The binder covers a surface of probable T4-type lysozyme 2, from Dictyostelium discoideum, that runs from a charged helix across short strands and loops to a patch of aromatic and polar side chains. The binder is a 66-residue miniprotein that starts out making most of its contacts through its fourth helix. All structures and binding changes here are computed, not measured, and reflect how a structure prediction model rates each variant's interface.

Target sequence: MVSSLKDMLKYDEGEKLEMYKDTEGNYTIGIGHLITKNKDKNEAIKILEGEIGHTVKLNSKKEPEISSSESESLFEKDKSVAINSIENSSTLSTIYNNLDSNRKMALANMVFQMGASNVSKFKKSLKLIEEKKWAEAAIELKNSTWNTQTPKRSNRVISVFETGTLKEYK

Starting binder, the first working design: QDDDFLRRLSREHPAAFEEITPEQKAILRRKYRELAGLDDDERYRVAFQIALQMLREDAREDRFPQ

Backbone model:
Amino acid sequence: MVSSLKDMLKYDEGEKLEMYKDTEGNYTIGIGHLITKNKDKNEAIKILEGEIGHTVKLNSKKEPEISSSESESLFEKDKSVAINSIENSSTLSTIYNNLDSNRKMALANMVFQMGASNVSKFKKSLKLIEEKKWAEAAIELKNSTWNTQTPKRSNRVISVFETGTLKEYK
Amino acid sequence: QDDDFLRRLSREHPAAFEEITPEQKAILRRKYRELAGLDDDERYRVAFQIALQMLREDAREDRFPQ
């Protein structure tokens, strides 16, 4: 059973200790850790080495690889960045701070995936969330490019706004 | 100096330097000034992480144009 933002995001993002390209072709590692959109693999490796503090090892497939503890360290930094971006947002900060803990996690999950600027553009949904009109908010959140592009993930997150529970995160 | 971060960035990560906008450069100059209490390497590492997060935010925005 999922009970933390880390477990929720690990469920949604997965964890891969080998560097890979995400659906946009961007170099990624760990728990959805975006390294760079730059297509130069050597630049991605250089950035990753700076983040983990040492030379990146290549696995038997010649792909950059990190440890589980390094994956967790990168995630904790990314989580902090997401939370800080919410608290610094004039649109999101008050809404976030007035949510219950499960819905706080749902909003942070959206920001982790899309960034605070994109989440701030959900004006109609955010107003409904602020007013705690959960069923209406769930309907409005589905009316989005987010839901069209990543329907399974977004439906899980929307279920948290709708029900206040993490029941879809098994 | 005000441009010390940007000069080092252009040398060590020229692709990242080319991707940051003039507005982002101005923010990074200010942030770098605010870090003056750190030694030079740590100051650069912190400012570089700020620059990376700006570029990552840009990438996320491109993915989900609402």

## Candidate 1

What does H13->Y/Q53->A/E57->Q do to predicted binding?

Result: Predicted binding is essentially unchanged, and the working design stays. Binder Y13 gives up histidine's hydrogen bond to target E43 but spreads across target K46, I47 and G50. Binder A53 still touches target V81, while Q57 loses the hydrogen bonds to the target backbone at A116 and S117. Gains and losses may cancel.

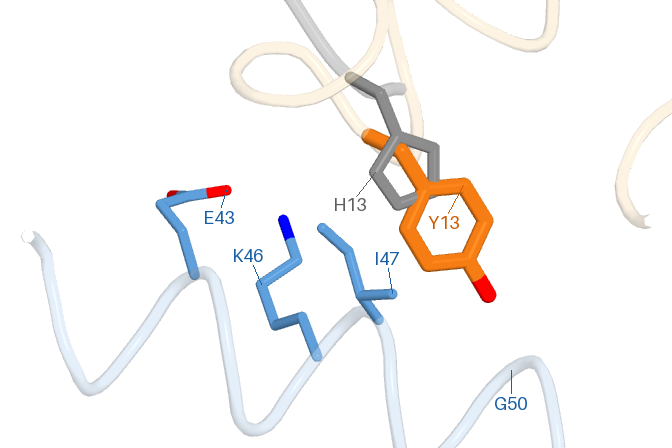
H13->Y beside target E43, K46, I47 and G50, with the old side chain gray, the new one orange and target residues blue. Each close-up shows one of several predicted models, with close polar atoms joined by dashes; the discussion ignores those that don't recur across predictions.

## Candidate 2

How does the binder fare with R56->K/E61->T/Q66->V?

Result: Predicted binding is far weaker, so the substitutions are dropped. In the working design, R56 hydrogen-bonds to the backbone of target L34 and I35 and forms a salt bridge with target E51. Binder E61 bonds to target S117, and Q66 rests against target K121 and F122. Lysine may be unable to reproduce arginine's network, but the variant cannot be placed reliably and no single substitution can be blamed.

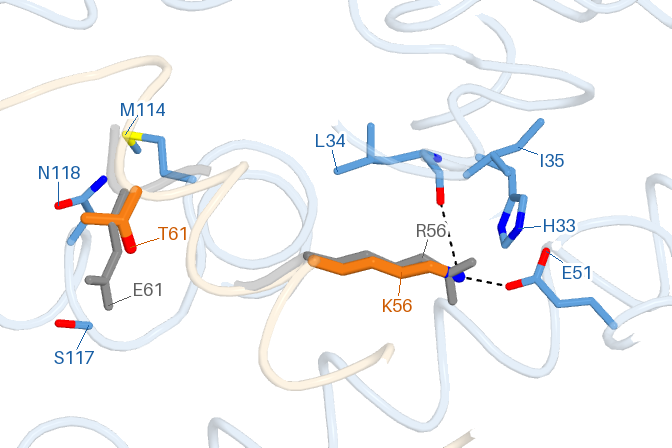
R56->K/E61->T with target L34, I35, E51, S117 and N118.

## Candidate 3

What follows from A15->L/F64->Y/Q66->H?

Result: This set is predicted to impair binding and is not kept. Binder A15 only grazes target N38, whereas F64 nestles among target Q113, M114, W146, Q149 and T150. An added hydroxyl might suit that partly nonpolar site poorly, though the variant's position is too uncertain to tell.

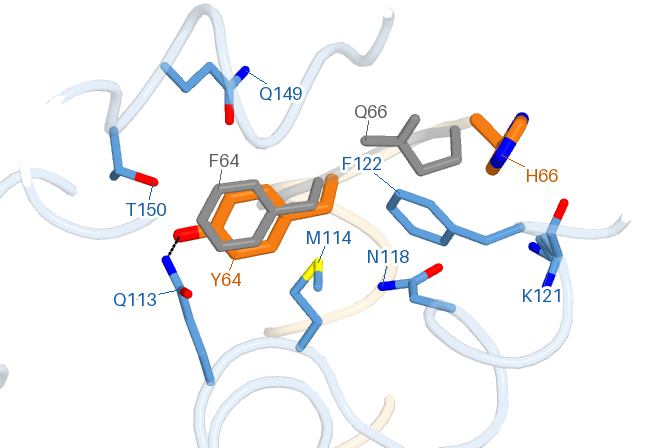
F64->Y/Q66->H near target Q113, M114, K121, F122 and Q149.

## Candidate 4

Does F17->Y/Q53->E change predicted binding?

Result: Predicted binding is stronger, and this becomes the working design. Binder position 17, in the second helix, has no lasting target contact with either side chain. Binder E53 keeps the contact with target V81 but brings its negative charge near target E51 and D78. Elsewhere, binder F48 gains contact with target I47, and R60 loses a hydrogen bond to the backbone of target F112. These contacts do not readily explain the gain.

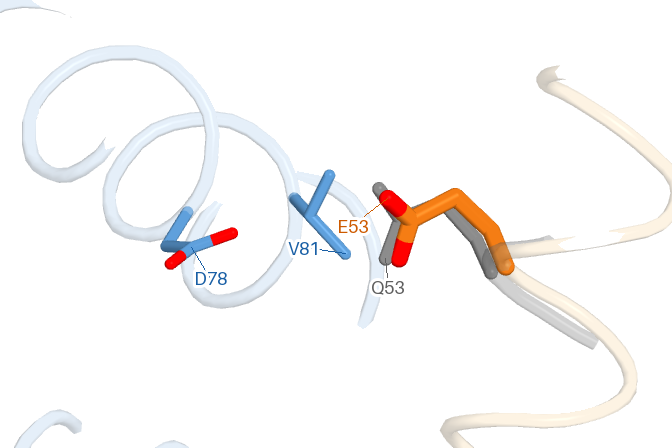
Q53->E beside target D78 and V81.

## Candidate 5

What is the effect of Q49->K/E61->F/Q66->Y?

Result: The trio is predicted to impair binding severely and is discarded. Before the change, binder Q49 hydrogen-bonds to target E51, and E61 to target S117. A phenylalanine side chain cannot make the latter bond, which may matter, but no dependable model of the new complex emerges.

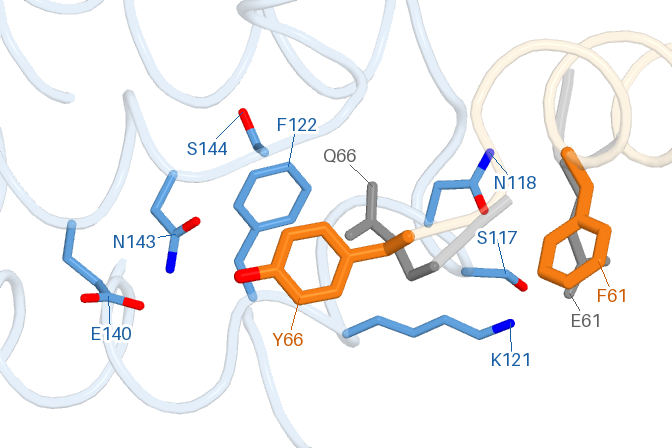
E61->F/Q66->Y with target S117, N118, K121 and F122.

## Candidate 6

How does L52->K/R56->W/E61->T compare with the working design?

Result: Predicted binding is much weaker, and nothing carries forward. Binder L52 offers a hydrophobic partner to target I47, and lysine puts a charge in its place. Tryptophan at binder position 56 cannot keep the salt bridge to target E51. Both are plausible costs, although the variant's placement is unresolved.

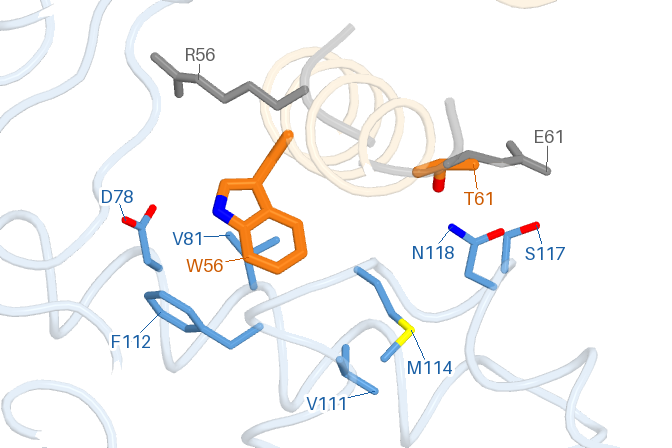
R56->W/E61->T with target D78, V81, F112, M114 and S117.

## Candidate 7

What happens with A16->S/R56->Q?

Result: The pair is predicted to impair binding, so the working design stands. Binder S16 adds a hydrogen bond to target E43. Binder Q56 retains the bonds to the backbone of target L34 and I35, but meets target E51 with a neutral hydrogen bond instead of a salt bridge. Packing is lost between binder position 56 and target L34 and I35, F48 and target I47, and E53 and target V81, which may outweigh the new bond.

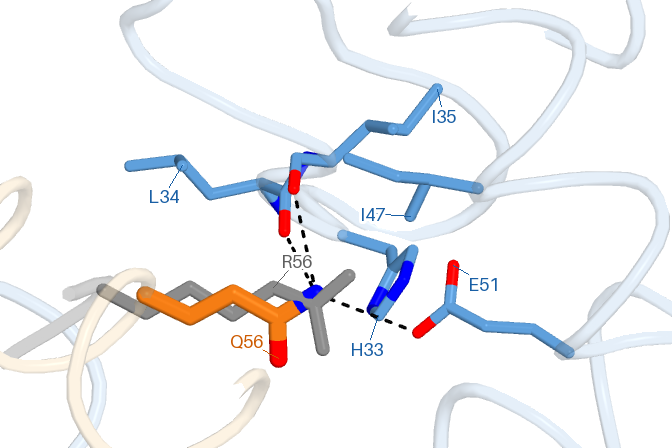
R56->Q among target H33, L34, I35, I47 and E51.

## Candidate 8

Where does D39->P/Q49->L leave predicted binding?

Result: Predicted binding is weaker, and the pair is set aside. Binder position 39 lies in a loop without a persistent target contact. Binder L49 leans on target E51 where glutamine made a hydrogen bond, and F48 loses contact with target I47. Either these losses or proline's constraint on the loop could be responsible.

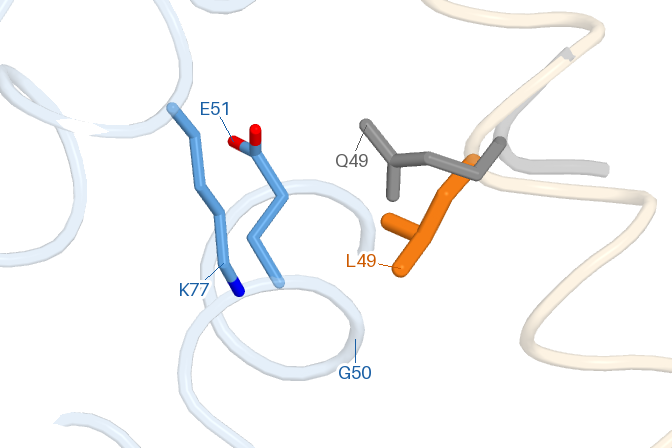
Q49->L near target G50, E51 and K77.

## Candidate 9

What does the model make of H13->Y/A15->S/A16->S?

Result: These substitutions are predicted to improve binding, and all enter the working design. Binder Y13 loses the hydrogen bond to target E43 but lies along target E43, K46 and I47. Where the alanines offered almost no contact, binder S15 hydrogen-bonds to target D40 and S16 to target N38 and E43, while both backbones bond to E43. Small hydroxyl side chains seem to suit this acidic, polar edge. Y13 and S16 appeared earlier in sets that brought no gain, so the combination may matter.

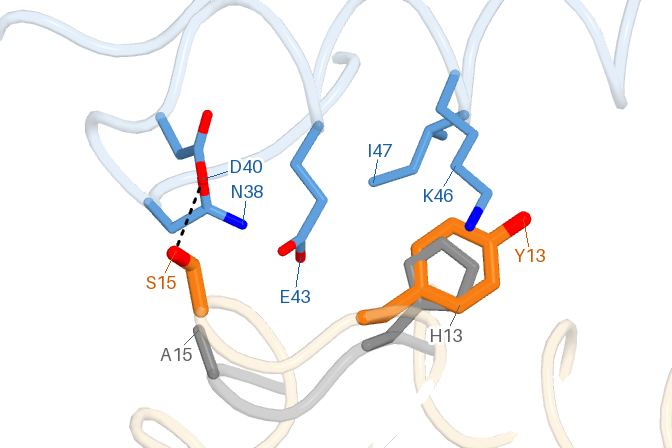
H13->Y/A15->S with target N38, D40, E43, K46 and I47.

## Candidate 10

How does predicted binding respond to Q49->L/L52->I/R56->Q?

Result: Predicted binding is stronger, making this the new working design. Binder L49 now contacts target E51, and I52 takes over leucine's contact with target I47. Binder Q56 hydrogen-bonds to target E51 and the backbone of L34 and I35, and keeps packing against L34. Binder E19 also gains a hydrogen bond to target N38.

L49 and Q56 both featured in candidates with weaker predicted binding, but the setting differs. Here binder Q49 has no hydrogen bond left to lose, so leucine may add contact at little cost. No individual contribution is isolated.

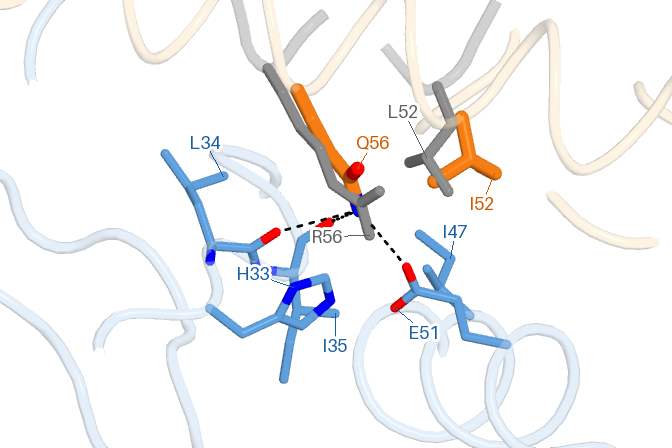
L52->I/R56->Q beside target H33, L34, I35, I47 and E51.

## Candidate 11

What comes of Y44->F/A47->V/E57->Q?

Result: Predicted binding holds about level, and the working design is retained. Binder positions 44 and 47, in the fourth helix, do not consistently reach the target before or after. Binder Q57 trades glancing contact with target G115 and A116 for contact with target V81, apparently to little net effect.

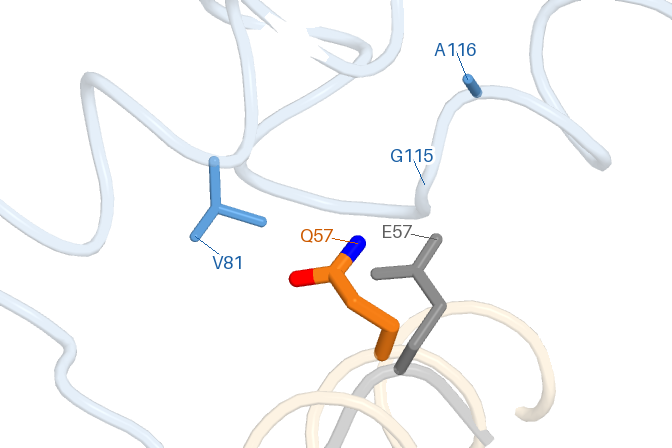
E57->Q near target V81, G115 and A116.

## Candidate 12

Does S15->L/Q56->R/E57->Q shift the prediction?

Result: It is predicted to impair binding slightly and is not adopted. Binder L15 rests against target N38 and D40, but the backbone hydrogen bond to N38 disappears, as does binder E19's bond to that residue. Binder R56 regains the salt bridge with target E51 yet lacks the bond to the backbone of target I35. The small decline may reflect these lost hydrogen bonds.

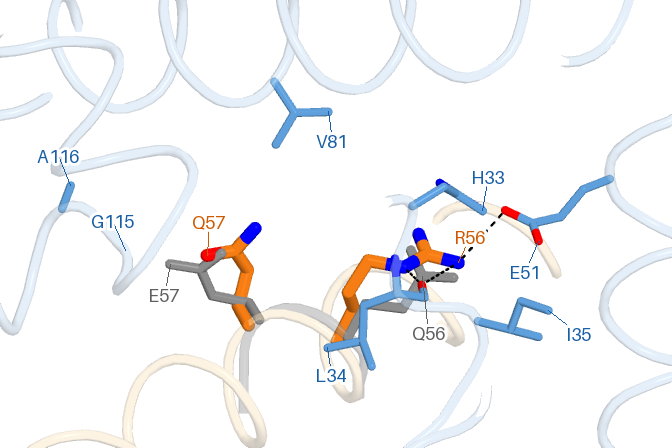
Q56->R/E57->Q with target L34, I35, E51, V81 and G115.

## Candidate 13

How does S15->L/E19->A/D62->E perform?

Result: There is no appreciable change in predicted binding, so the working design remains. Binder A19 gives up contact with target K37 and N38, while L15 settles against target N38 and D40, perhaps compensating. The longer E62 preserves the binder's salt bridge with target K37.

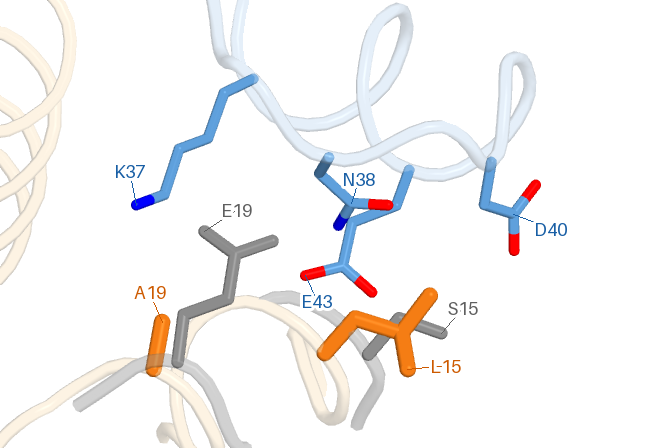
S15->L/E19->A beside target K37, N38, D40 and E43.

## Candidate 14

What is predicted for E19->H/R45->Q/Q56->H?

Result: Predicted binding is far weaker, and the set is rejected. Binder H19 loses touch with target K37 and N38, while Q45 gains a hydrogen bond to the backbone of target G50. Binder H56 still bonds to the backbone of target L34 and I35 but no longer to E51, and binder R63 loses its salt bridge with target D22. Because candidate 13 tolerates losing E19, the missing links to target E51 and D22 are likelier causes.

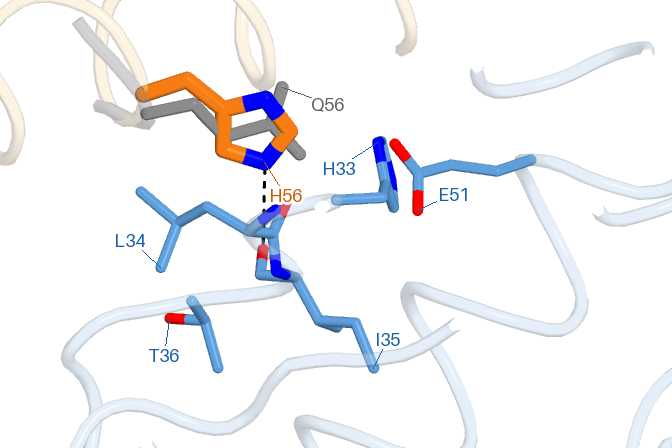
Q56->H among target H33, L34, I35, T36 and E51.

## What this target wants

The best design overall is candidate 10, with predicted binding far stronger than at the start. It carries H13->Y/A15->S/A16->S/F17->Y/Q49->L/L52->I/Q53->E/R56->Q.

Final sequence: QDDDFLRRLSREYPSSYEEITPEQKAILRRKYRELAGLDDDERYRVAFLIAIEMLQEDAREDRFPQ

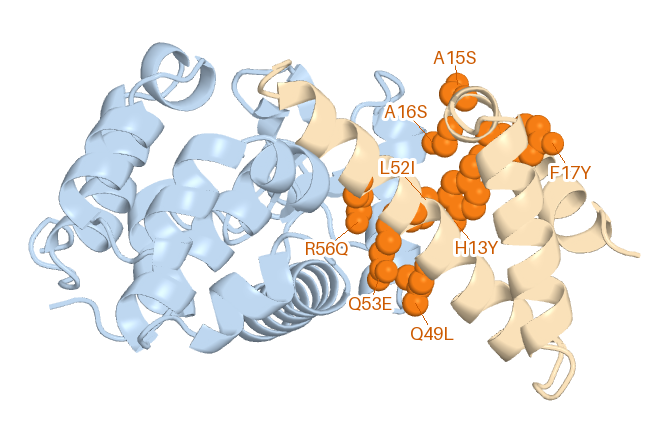
The final complex, with the target pale blue, the binder pale orange and side chains that differ from the start as orange spheres.

The predictions favor a side chain at binder position 56 that links the backbone of target L34 and I35 to target E51, as glutamine and arginine can. Around it, nonpolar binder residues F48, L49 and I52 cover target G50, E51 and I47. They also favor tyrosine at binder position 13 together with serines at 15 and 16, facing target N38, E43, K46 and I47.

Toward the binder's tail, the favored design keeps an acid at 62 for target K37, arginine at 63 for target D22, glutamate at 61 beside target S117, and phenylalanine at 64 against target M114 and W146.

The predictions disfavor sets that put lysine, tryptophan or histidine at binder position 56, put lysine at 49 or 52, or replace E61, F64 or Q66. Each of these changes comes with others, so they are cautions about combinations, and a substitution can fare differently as its neighbors change.